# Editing an antibody against a Zetaproteobacteria toxin

How does an antibody grip a surface where oily side chains sit right beside charged ones? This site, on a toxin from Zetaproteobacteria, posed that problem across its helices and strands. Covering leucines and valines is usually favorable, but stripping water from a neighboring lysine or glutamate is costly unless the binder supplies a polar partner.

The target sequence: MPACKVKLSDLAVADLVNIENYTAKTWGEAQADKYLAQLEQRINWLAGHVQLGRSREDIEYGLFSFPEGHHIVFYRLNGSLLEVARILHESMDVTQQLSS

The starting antibody Fv: VH: EVKLLESGGGLVQPGGSQKLSCAASGFDFELSWMSWVRQAPGKGLEWIGEINDDGSTANYTPSLKDKFIISRDNAKNTLYLQMSKVRSEDTALYYCARMALVRKNYWGQGTTLTVSS VL: DIVMTQAAFSNPVTLGTSASISCRSSKSLQEGNLASSLYWYLQKPGQSPQLLIYQTRYRASGVPDRFSSSGSGTDFTLRISRVEAEDVGVYYCAQLYSIPITFGGGTKLEIK

Backbone model:
């Protein structure tokens, strides 16, 4: 599959900012840098492996998810674009988070 | 401390070949997409291309794709740029970079390639 | 290829006042409801580029809050409040919307 372009929604960027702040406060800046790099790497990896995600049509038509660490990356394919919709903690109620 | 150190520049005759290297440390190189960007004297930035974390996929500026080859060796934490059939317009400062989607980029100081007869 | 256009020079500014730097793309960077993939870099004299702004309006790590950016579609603006001497350099916009990634020609910020 050709690689897709990656684009993060405003909510997904806010999710990353919140994750960074929480991780830095809890485990320090070095761990936050490492974990955010892992999340970003997974997102870039998905651009070349878009079909490997779990279908989440139980939530929304065309939505996929893929886990990384303690978070789940939710994304859509829009032509050649990989749209990251949210990056949510694995314990969250995804239906409520994605409906807003 | 993050460090990207380019090497392999210098003087090359037109039509020649050159391979640039970038040694990386202080971050998880094997998890990162890496890029080459160049800057001709007195000019702006030009993206050459990028390579994914395991080296299986590379993207290039179309006019450069048959001339430049990006590769990497994760065991050595090293990024490479192979250039062939260089011309005077390839004279530039060549940067190794990690151009992340968010929050942090890392850039080396660059290595200069000069193409002259 | 998407062409990014910037003026080569900003109006010279007095330290402590505000500056604005404009960037225009030849094609809309807007895809549906997604944020534009517009990035700002600063290259200080003798230094490598450094990321200031990602995804149009988010500051990179360590960038002071006096830097802000806005825009959508084809027109984007970087604003610097309370300009300091360390802000001198060339500011590049870049689009990561499509391959190839392209930079503007750079705008040099000058202090009076």
């Amino acid at each position: 599959m050709p690689a897709c372009k990656v684009k993060l929604s405003d909510l997904a960027v806010a999710d990353l900012v919140n994750i960074e702040n929480y991780t830095a406060k809890t485990w320090g800046e070095a761990q936050a840098d490492k974990y955010l790099a892992q999340l970003e790497q997974r997102i870039n990896w998905l651009a070349g492996h878009v079909q490997l995600g779990r279908s989440r049509e139980d939530i929304e038509y065309g939505l996929f998810s893929f886990p990384e660490g303690h978070h789940i990356v939710f994304y859509r394919l829009n032509g050649s674009l990989l749209e990251v919709a949210r990056i949510l903690h694995e314990s969250m109620d995804v239906t409520q988070q994605l409906s807003s | 401390e993050v460090k990207l150190l380019e090497s392999g520049g210098g003087l090359v005759q037109p039509g020649g070949s050159q391979k640039l290297s970038c040694a990386a440390s202080g971050f998880d190189f094997e998890l990162s997409w890496m890029s080459w960007v160049r800057q001709a004297p007195g000019k702006g930035l030009e993206w050459i291309g990028e390579i994914n974390d395991d080296g299986s996929t590379a993207n290039y500026t179309p006019s450069l794709k048959d001339k430049f080859i990006i590769s990497r060796d994760n065991a050595k934490n090293t990024l490479y740029l192979q250039m062939s059939k260089v011309r005077s317009e390839d004279t530039a400062l060549y940067y190794c970079a990690r151009m992340a989607l968010v929050r942090k980029n890392y850039w080396g100081q660059g290595t200069t390639l000069t193409v002259s007869s | 290829d998407i062409v990014m256009t910037q003026a080569a020079f900003s109006n010279p500014v007095t330290l402590g006042t505000s500056a604005s730097i404009s960037c225009r793309s030849s094609k809309s960077l807007q895809e549906g409801n997604l944020a534009s993939s517009l990035y700002w870099y600063l290259q200080k004299p003798g230094q490598s580029p450094q990321l200031l702004i990602y995804q149009t309006r988010y500051r990179a790590s360590g960038v002071p809050d006096r830097f802000s950016s806005s825009g959508s579609g084809t027109d984007f603006t970087l604003r610097i409040s309370r300009v300091e001497a360390e802000d001198v350099g060339v500011y590049y916009c870049a689009q990561l919307y499509s391959i190839p990634i392209t930079f503007g020609g750079g705008t040099k910020l000058e202090i009076k």

All structures and outcomes here were predicted by computation, and none was measured in an experiment. Each variant was built on the best design so far and compared with it, and its edits were carried forward only if it ranked higher. Binder residues are labeled VH or VL and numbered sequentially along each chain, without an antibody numbering scheme. Residues with no chain label belong to the target.

## VH L31F

VH L31, in CDR-H1, rested against Q41 on a target helix. Replacing it with phenylalanine left the ranking about the same. The ring only grazed Q41 and N44, so its extra bulk apparently found little to hold, and leucine stayed.

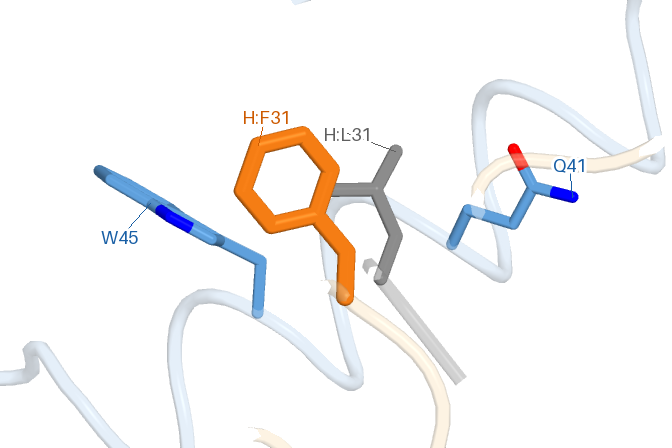
VH L31F near target Q41 and W45, with the old binder overlaid on the new pose, the old side chain in gray, the new one in orange and target residues in blue. Dashes in these pictures mark polar contacts in a single prediction; the text goes by what most predictions agree on, which may be fewer bonds.

## VH L101N + VL S37R

VH L101, in CDR-H3, lay against V6 and E40 and hydrogen-bonded to E40 through its backbone. VL S37, in CDR-L1, just brushed K7. With asparagine and arginine in their places, the variant came out far behind in the prediction. No reliable pose emerged, so there were no contacts to interpret. Losing a nonpolar side chain and putting a positive charge near a lysine were both plausible causes.

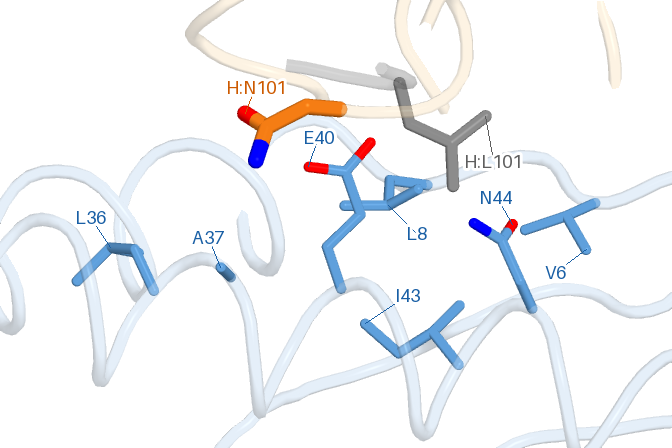
VH L101N, with the variant overlaid on the earlier pose, among target V6, L8, E40, I43 and N44.

## VH D28Q + VH L101H

This variant put glutamine at VH D28, a CDR-H1 residue in faint contact with K34, and histidine at VH L101, against V6 and E40. Predicted affinity decreased. The glutamine found no lasting partner, while the histidine gave up the leucine's contacts and only skimmed L8 and N44. VL R57 also lost its salt bridge to D10. A rigid, polar ring may have fitted poorly, though the edits were not separated.

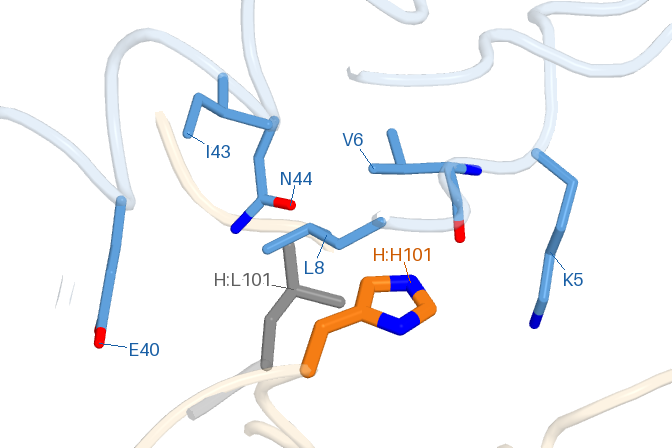
VH L101H beside target V6, L8, E40, I43 and N44.

## VH L31Y + VL Y58F

Here VH L31, against Q41, became tyrosine. VL Y58, a CDR-L2 residue that covered V13 and hydrogen-bonded to D10, became phenylalanine. The pair ranked lower. Both new rings kept their predecessors' packing partners, but phenylalanine had no hydroxyl to offer D10. That missing bond was a possible cost, as was the lost contact between VH V102 and L16.

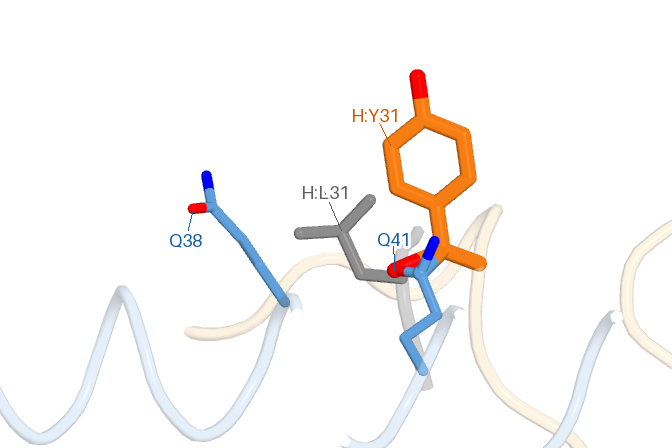
VH L31Y next to target Q38 and Q41.

## VH L101M

Methionine alone now replaced VH L101 at its seat against V6 and E40. The variant came out ahead in the prediction and became the best design so far.

Methionine preserved both the packing and the backbone hydrogen bond. Nearby, VH R98 took over the salt bridge to D33 from VH K104, which paired with E29, and VH Y106 gained a hydrogen bond to D33. Perhaps the flexible, unbranched side chain let CDR-H3 settle differently while keeping this spot nonpolar.

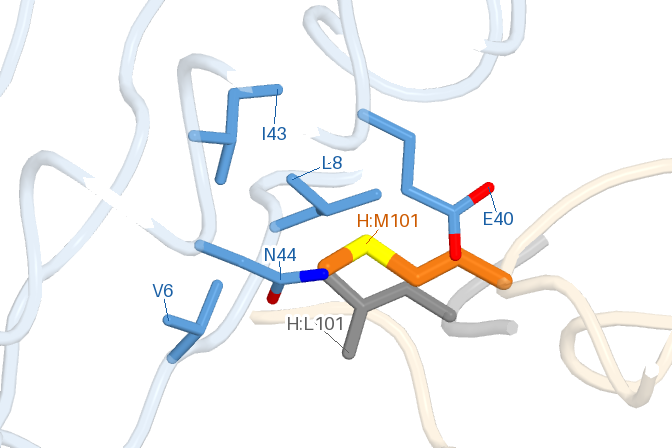
VH L101M among target V6, L8, E40, I43 and N44.

## VL S37K

VL S37 had only a glancing contact with K7. When it became lysine, predicted affinity decreased. Yet the new side chain hydrogen-bonded to the backbone of A3 and V6 and lay against A3 and K7, and other binder residues picked up contacts with the target's N-terminus. Confining a positive charge beside K7 may have cost more than those contacts returned.

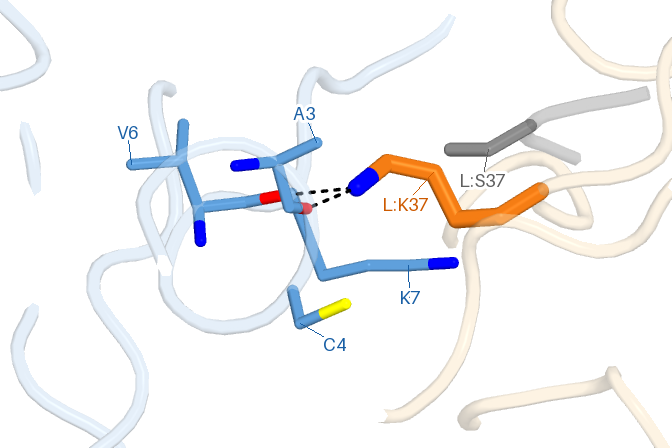
VL S37K with target A3, C4, V6 and K7.

## VH L31D + VH W33Y

In CDR-H1, VH L31 now touched A37 and Q41, and VH W33 leaned on N44. Changing them to aspartate and tyrosine sent the variant far down the ranking. The tyrosine still reached N44, but the aspartate kept only Q41, and the salt bridges from VH R98 to D33 and VH K104 to E29 disappeared. A partly buried carboxylate could have been expensive, although the tyrosine's share was unknown.

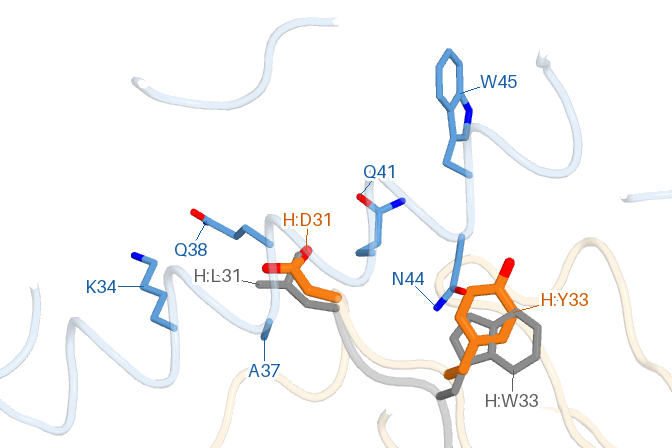
VH L31D + VH W33Y near target A37, Q38, Q41, N44 and W45.

## VL Y58D

Aspartate was next tried at VL Y58, whose ring covered V13 and V17. Predicted affinity decreased sharply. The short side chain hardly reached V13, and across the interface VH R98 and VH Y106 let go of D33. The edit probably did double harm, uncovering a hydrophobic patch and bringing a negative charge close to D10.

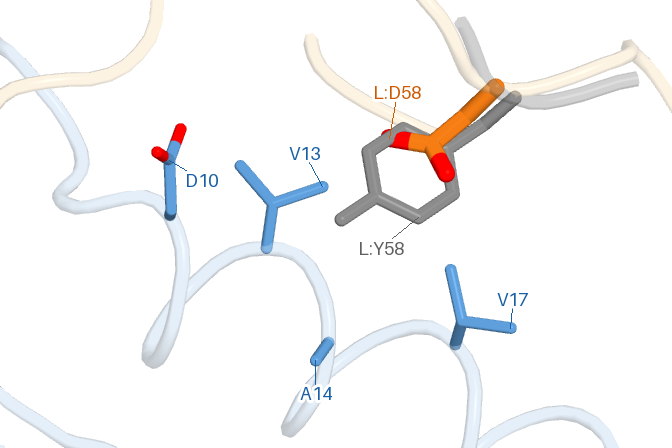
VL Y58D facing target D10, V13, A14 and V17.

## VH M101T + VL L34N

These edits made two nonpolar residues polar. VH M101 had packed against V6 and E40, while VL L34, in CDR-L1, had spanned K7, S9 and E83. The variant came out behind in the prediction.

The pose shifted, with threonine hydrogen-bonding to N44 and the backbone of V6 but leaving E40. The asparagine kept only a slight hold on K7. The new hydrogen bonds apparently failed to replace the lost packing, though neither edit could be blamed alone.

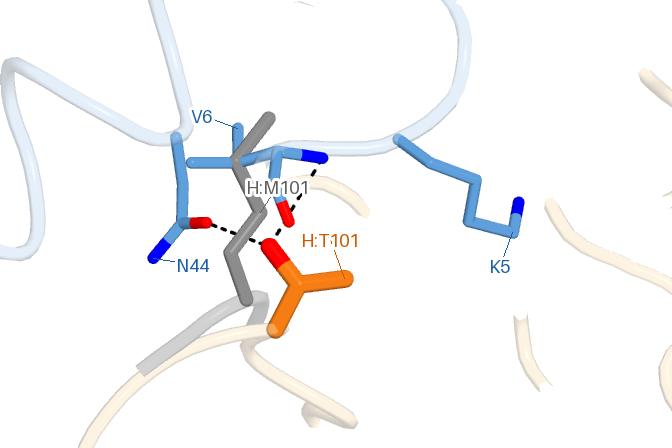
VH M101T near target K5, V6 and N44, with the old binder overlaid on the new pose.

## VL L29I

VL L29, in CDR-L1, had no persistent contact with the target. Switching to isoleucine made no appreciable difference to the ranking. The new residue found no partner either, as might be expected for a conservative swap away from the target surface.

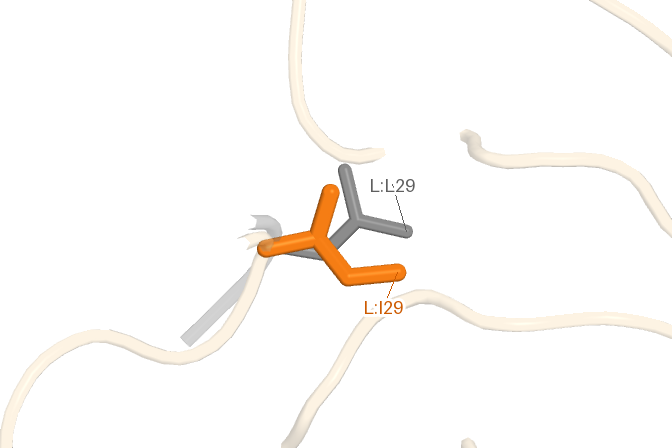
VL L29I, with no target residue close enough to be drawn.

## VL Y97D

VL Y97, in CDR-L3, rested against K7 on a target strand. With aspartate there, predicted affinity increased, and the edit joined VH L101M in the best design so far.

The carboxylate formed salt bridges with K5 and K7, and the residue's backbone hydrogen-bonded to K5. Charge complementarity was the likely reason. The same tyrosine-to-aspartate swap that had fared badly beside valines and an acid at VL position 58 here met a pair of lysines.

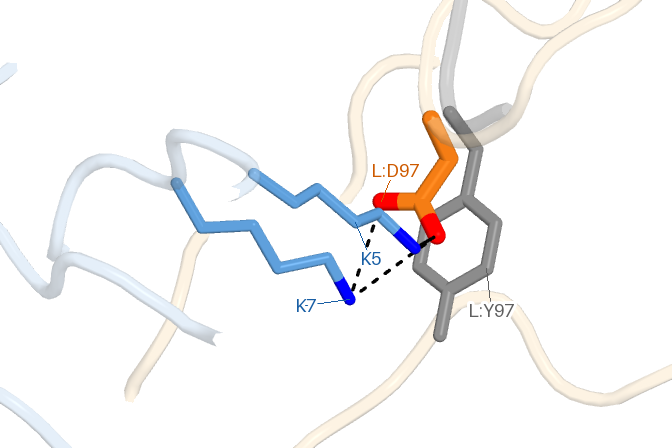
VL Y97D alongside target K5 and K7.

## VL L34R

Arginine replaced VL L34, which by now contacted K7, L8, S9 and E83. This variant ranked lower. The arginine made a salt bridge with E83 and reached L81, but abandoned L8 and S9, while VH R103 lost its packing against E20. The leucine's close fit seemed to be worth more than an ion pair, particularly one that put a positive charge next to K7.

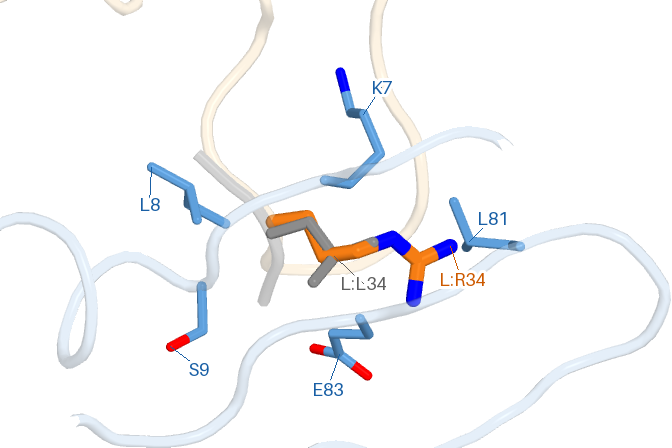
VL L34R among target K7, L8, S9, L81 and E83.

## VH F27Y + VL N33S

VH F27, in CDR-H1, had no regular target partner, whereas VL N33, in CDR-L1, shared a backbone-to-backbone hydrogen bond with D10. Changing them to tyrosine and serine left predicted affinity essentially unchanged. Neither new residue held a stable contact, and VH M101 gained one with L8. The bond to D10 may have been dispensable, or its loss offset.

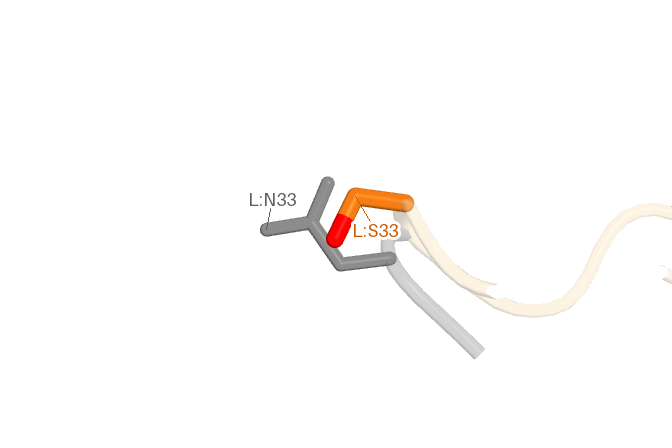
VL N33S, with the old binder overlaid on the new pose and no target residue near enough to be drawn.

## VH D28S + VH M101L

Serine replaced VH D28, which lay against K34, and leucine returned in place of VH M101, which touched E40 and I43. The variant came out level in the prediction, so neither edit was kept.

The serine just brushed K34 and A37. Leucine packed against V6, L8 and E40 and retained the backbone bond. Methionine's earlier advantage may have depended on the surrounding residues, or the serine may have compensated for its removal.

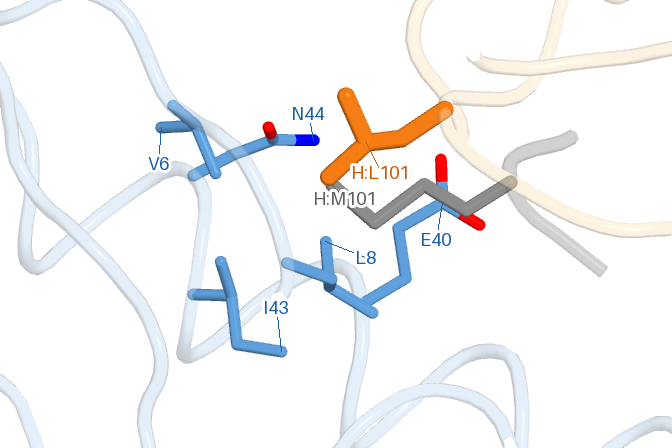
VH M101L surrounded by target V6, L8, E40, I43 and N44.

## VH E30D

VH E30, in CDR-H1, was only marginally in contact with Q41. Shortening it to aspartate produced a similar ranking. The contact stayed marginal and the charge was the same, so the target probably sensed little difference.

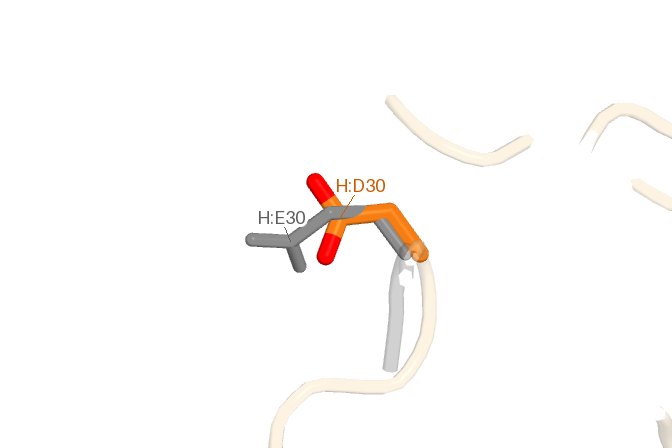
VH E30D, with no target residue within drawing range.

## VH W33I

Isoleucine took the place of VH W33, the large aromatic residue against N44. Predicted affinity held about steady. The smaller side chain still packed on N44, although VH D53 lost its packing with Q41. This suggested that the contact did not require an indole ring, but with no gain, tryptophan remained.

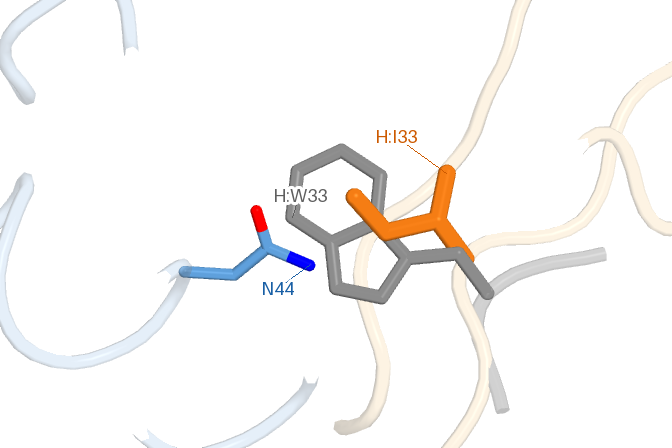
VH W33I against target N44.

## VH D28S + VH L31I

Serine again replaced VH D28 beside K34, this time with isoleucine at VH L31, which was touching A37. The variant ranked higher, and both edits were carried forward.

Isoleucine spread across A37, Q38 and Q41, while serine scarcely touched K34. VH M101 also regained V6, and VL E31 reached L81. Isoleucine's branching close to the backbone may have suited this helix face, but neither edit was tried alone, so the credit belonged to the pair.

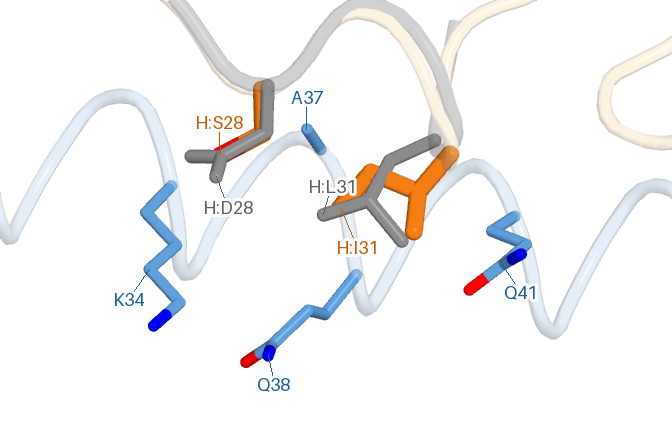
VH L31I + VH D28S along target K34, A37, Q38 and Q41.

## The resulting design

The best design overall carried VH D28S + VH L31I + VH L101M + VL Y97D. It ranked far above the starting antibody, and its interface was predicted with confidence.

Its sequence: VH: EVKLLESGGGLVQPGGSQKLSCAASGFSFEISWMSWVRQAPGKGLEWIGEINDDGSTANYTPSLKDKFIISRDNAKNTLYLQMSKVRSEDTALYYCARMAMVRKNYWGQGTTLTVSS VL: DIVMTQAAFSNPVTLGTSASISCRSSKSLQEGNLASSLYWYLQKPGQSPQLLIYQTRYRASGVPDRFSSSGSGTDFTLRISRVEAEDVGVYYCAQLDSIPITFGGGTKLEIK

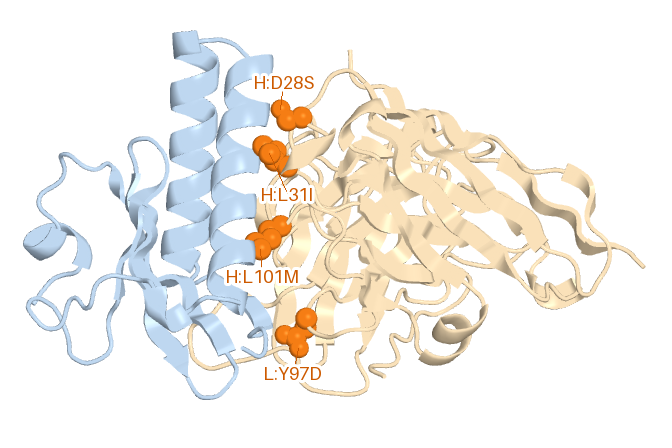
The whole final complex, with the target in pale blue, the binder in pale orange and side chains that differ from the start as orange spheres.

## What this target wants from a binder

The predictions favored nonpolar packing at the heart of the site. That meant methionine or leucine at VH 101, against V6 and E40 with a backbone hydrogen bond to E40, and leucine at VL 34, against K7, L8, S9 and E83. At VL 58 they favored tyrosine, which could cover V13 and bond to D10. Isoleucine at VH 31, paired with serine at VH 28, suited the helix around A37, Q38 and Q41. VH 33 accepted tryptophan or isoleucine against N44.

The clearest case for adding a charge was aspartate at VL 97, facing K5 and K7. The final model also relied on positions that were never varied: VH R98 and VH Y106 met D33, VH V102 covered L16, VH R103 paired with E20, and VL R57 paired with D10.

The predictions argued against positive charges near K7, at VL 34 or VL 37, and against an acid at VL 58. Variants with a polar side chain at VH 101 or aspartate at VH 31 also fell behind, though always in company with another edit. Overall, the models favored a new salt bridge or hydrogen bond only where it matched the neighboring charges and left the hydrophobic patches covered.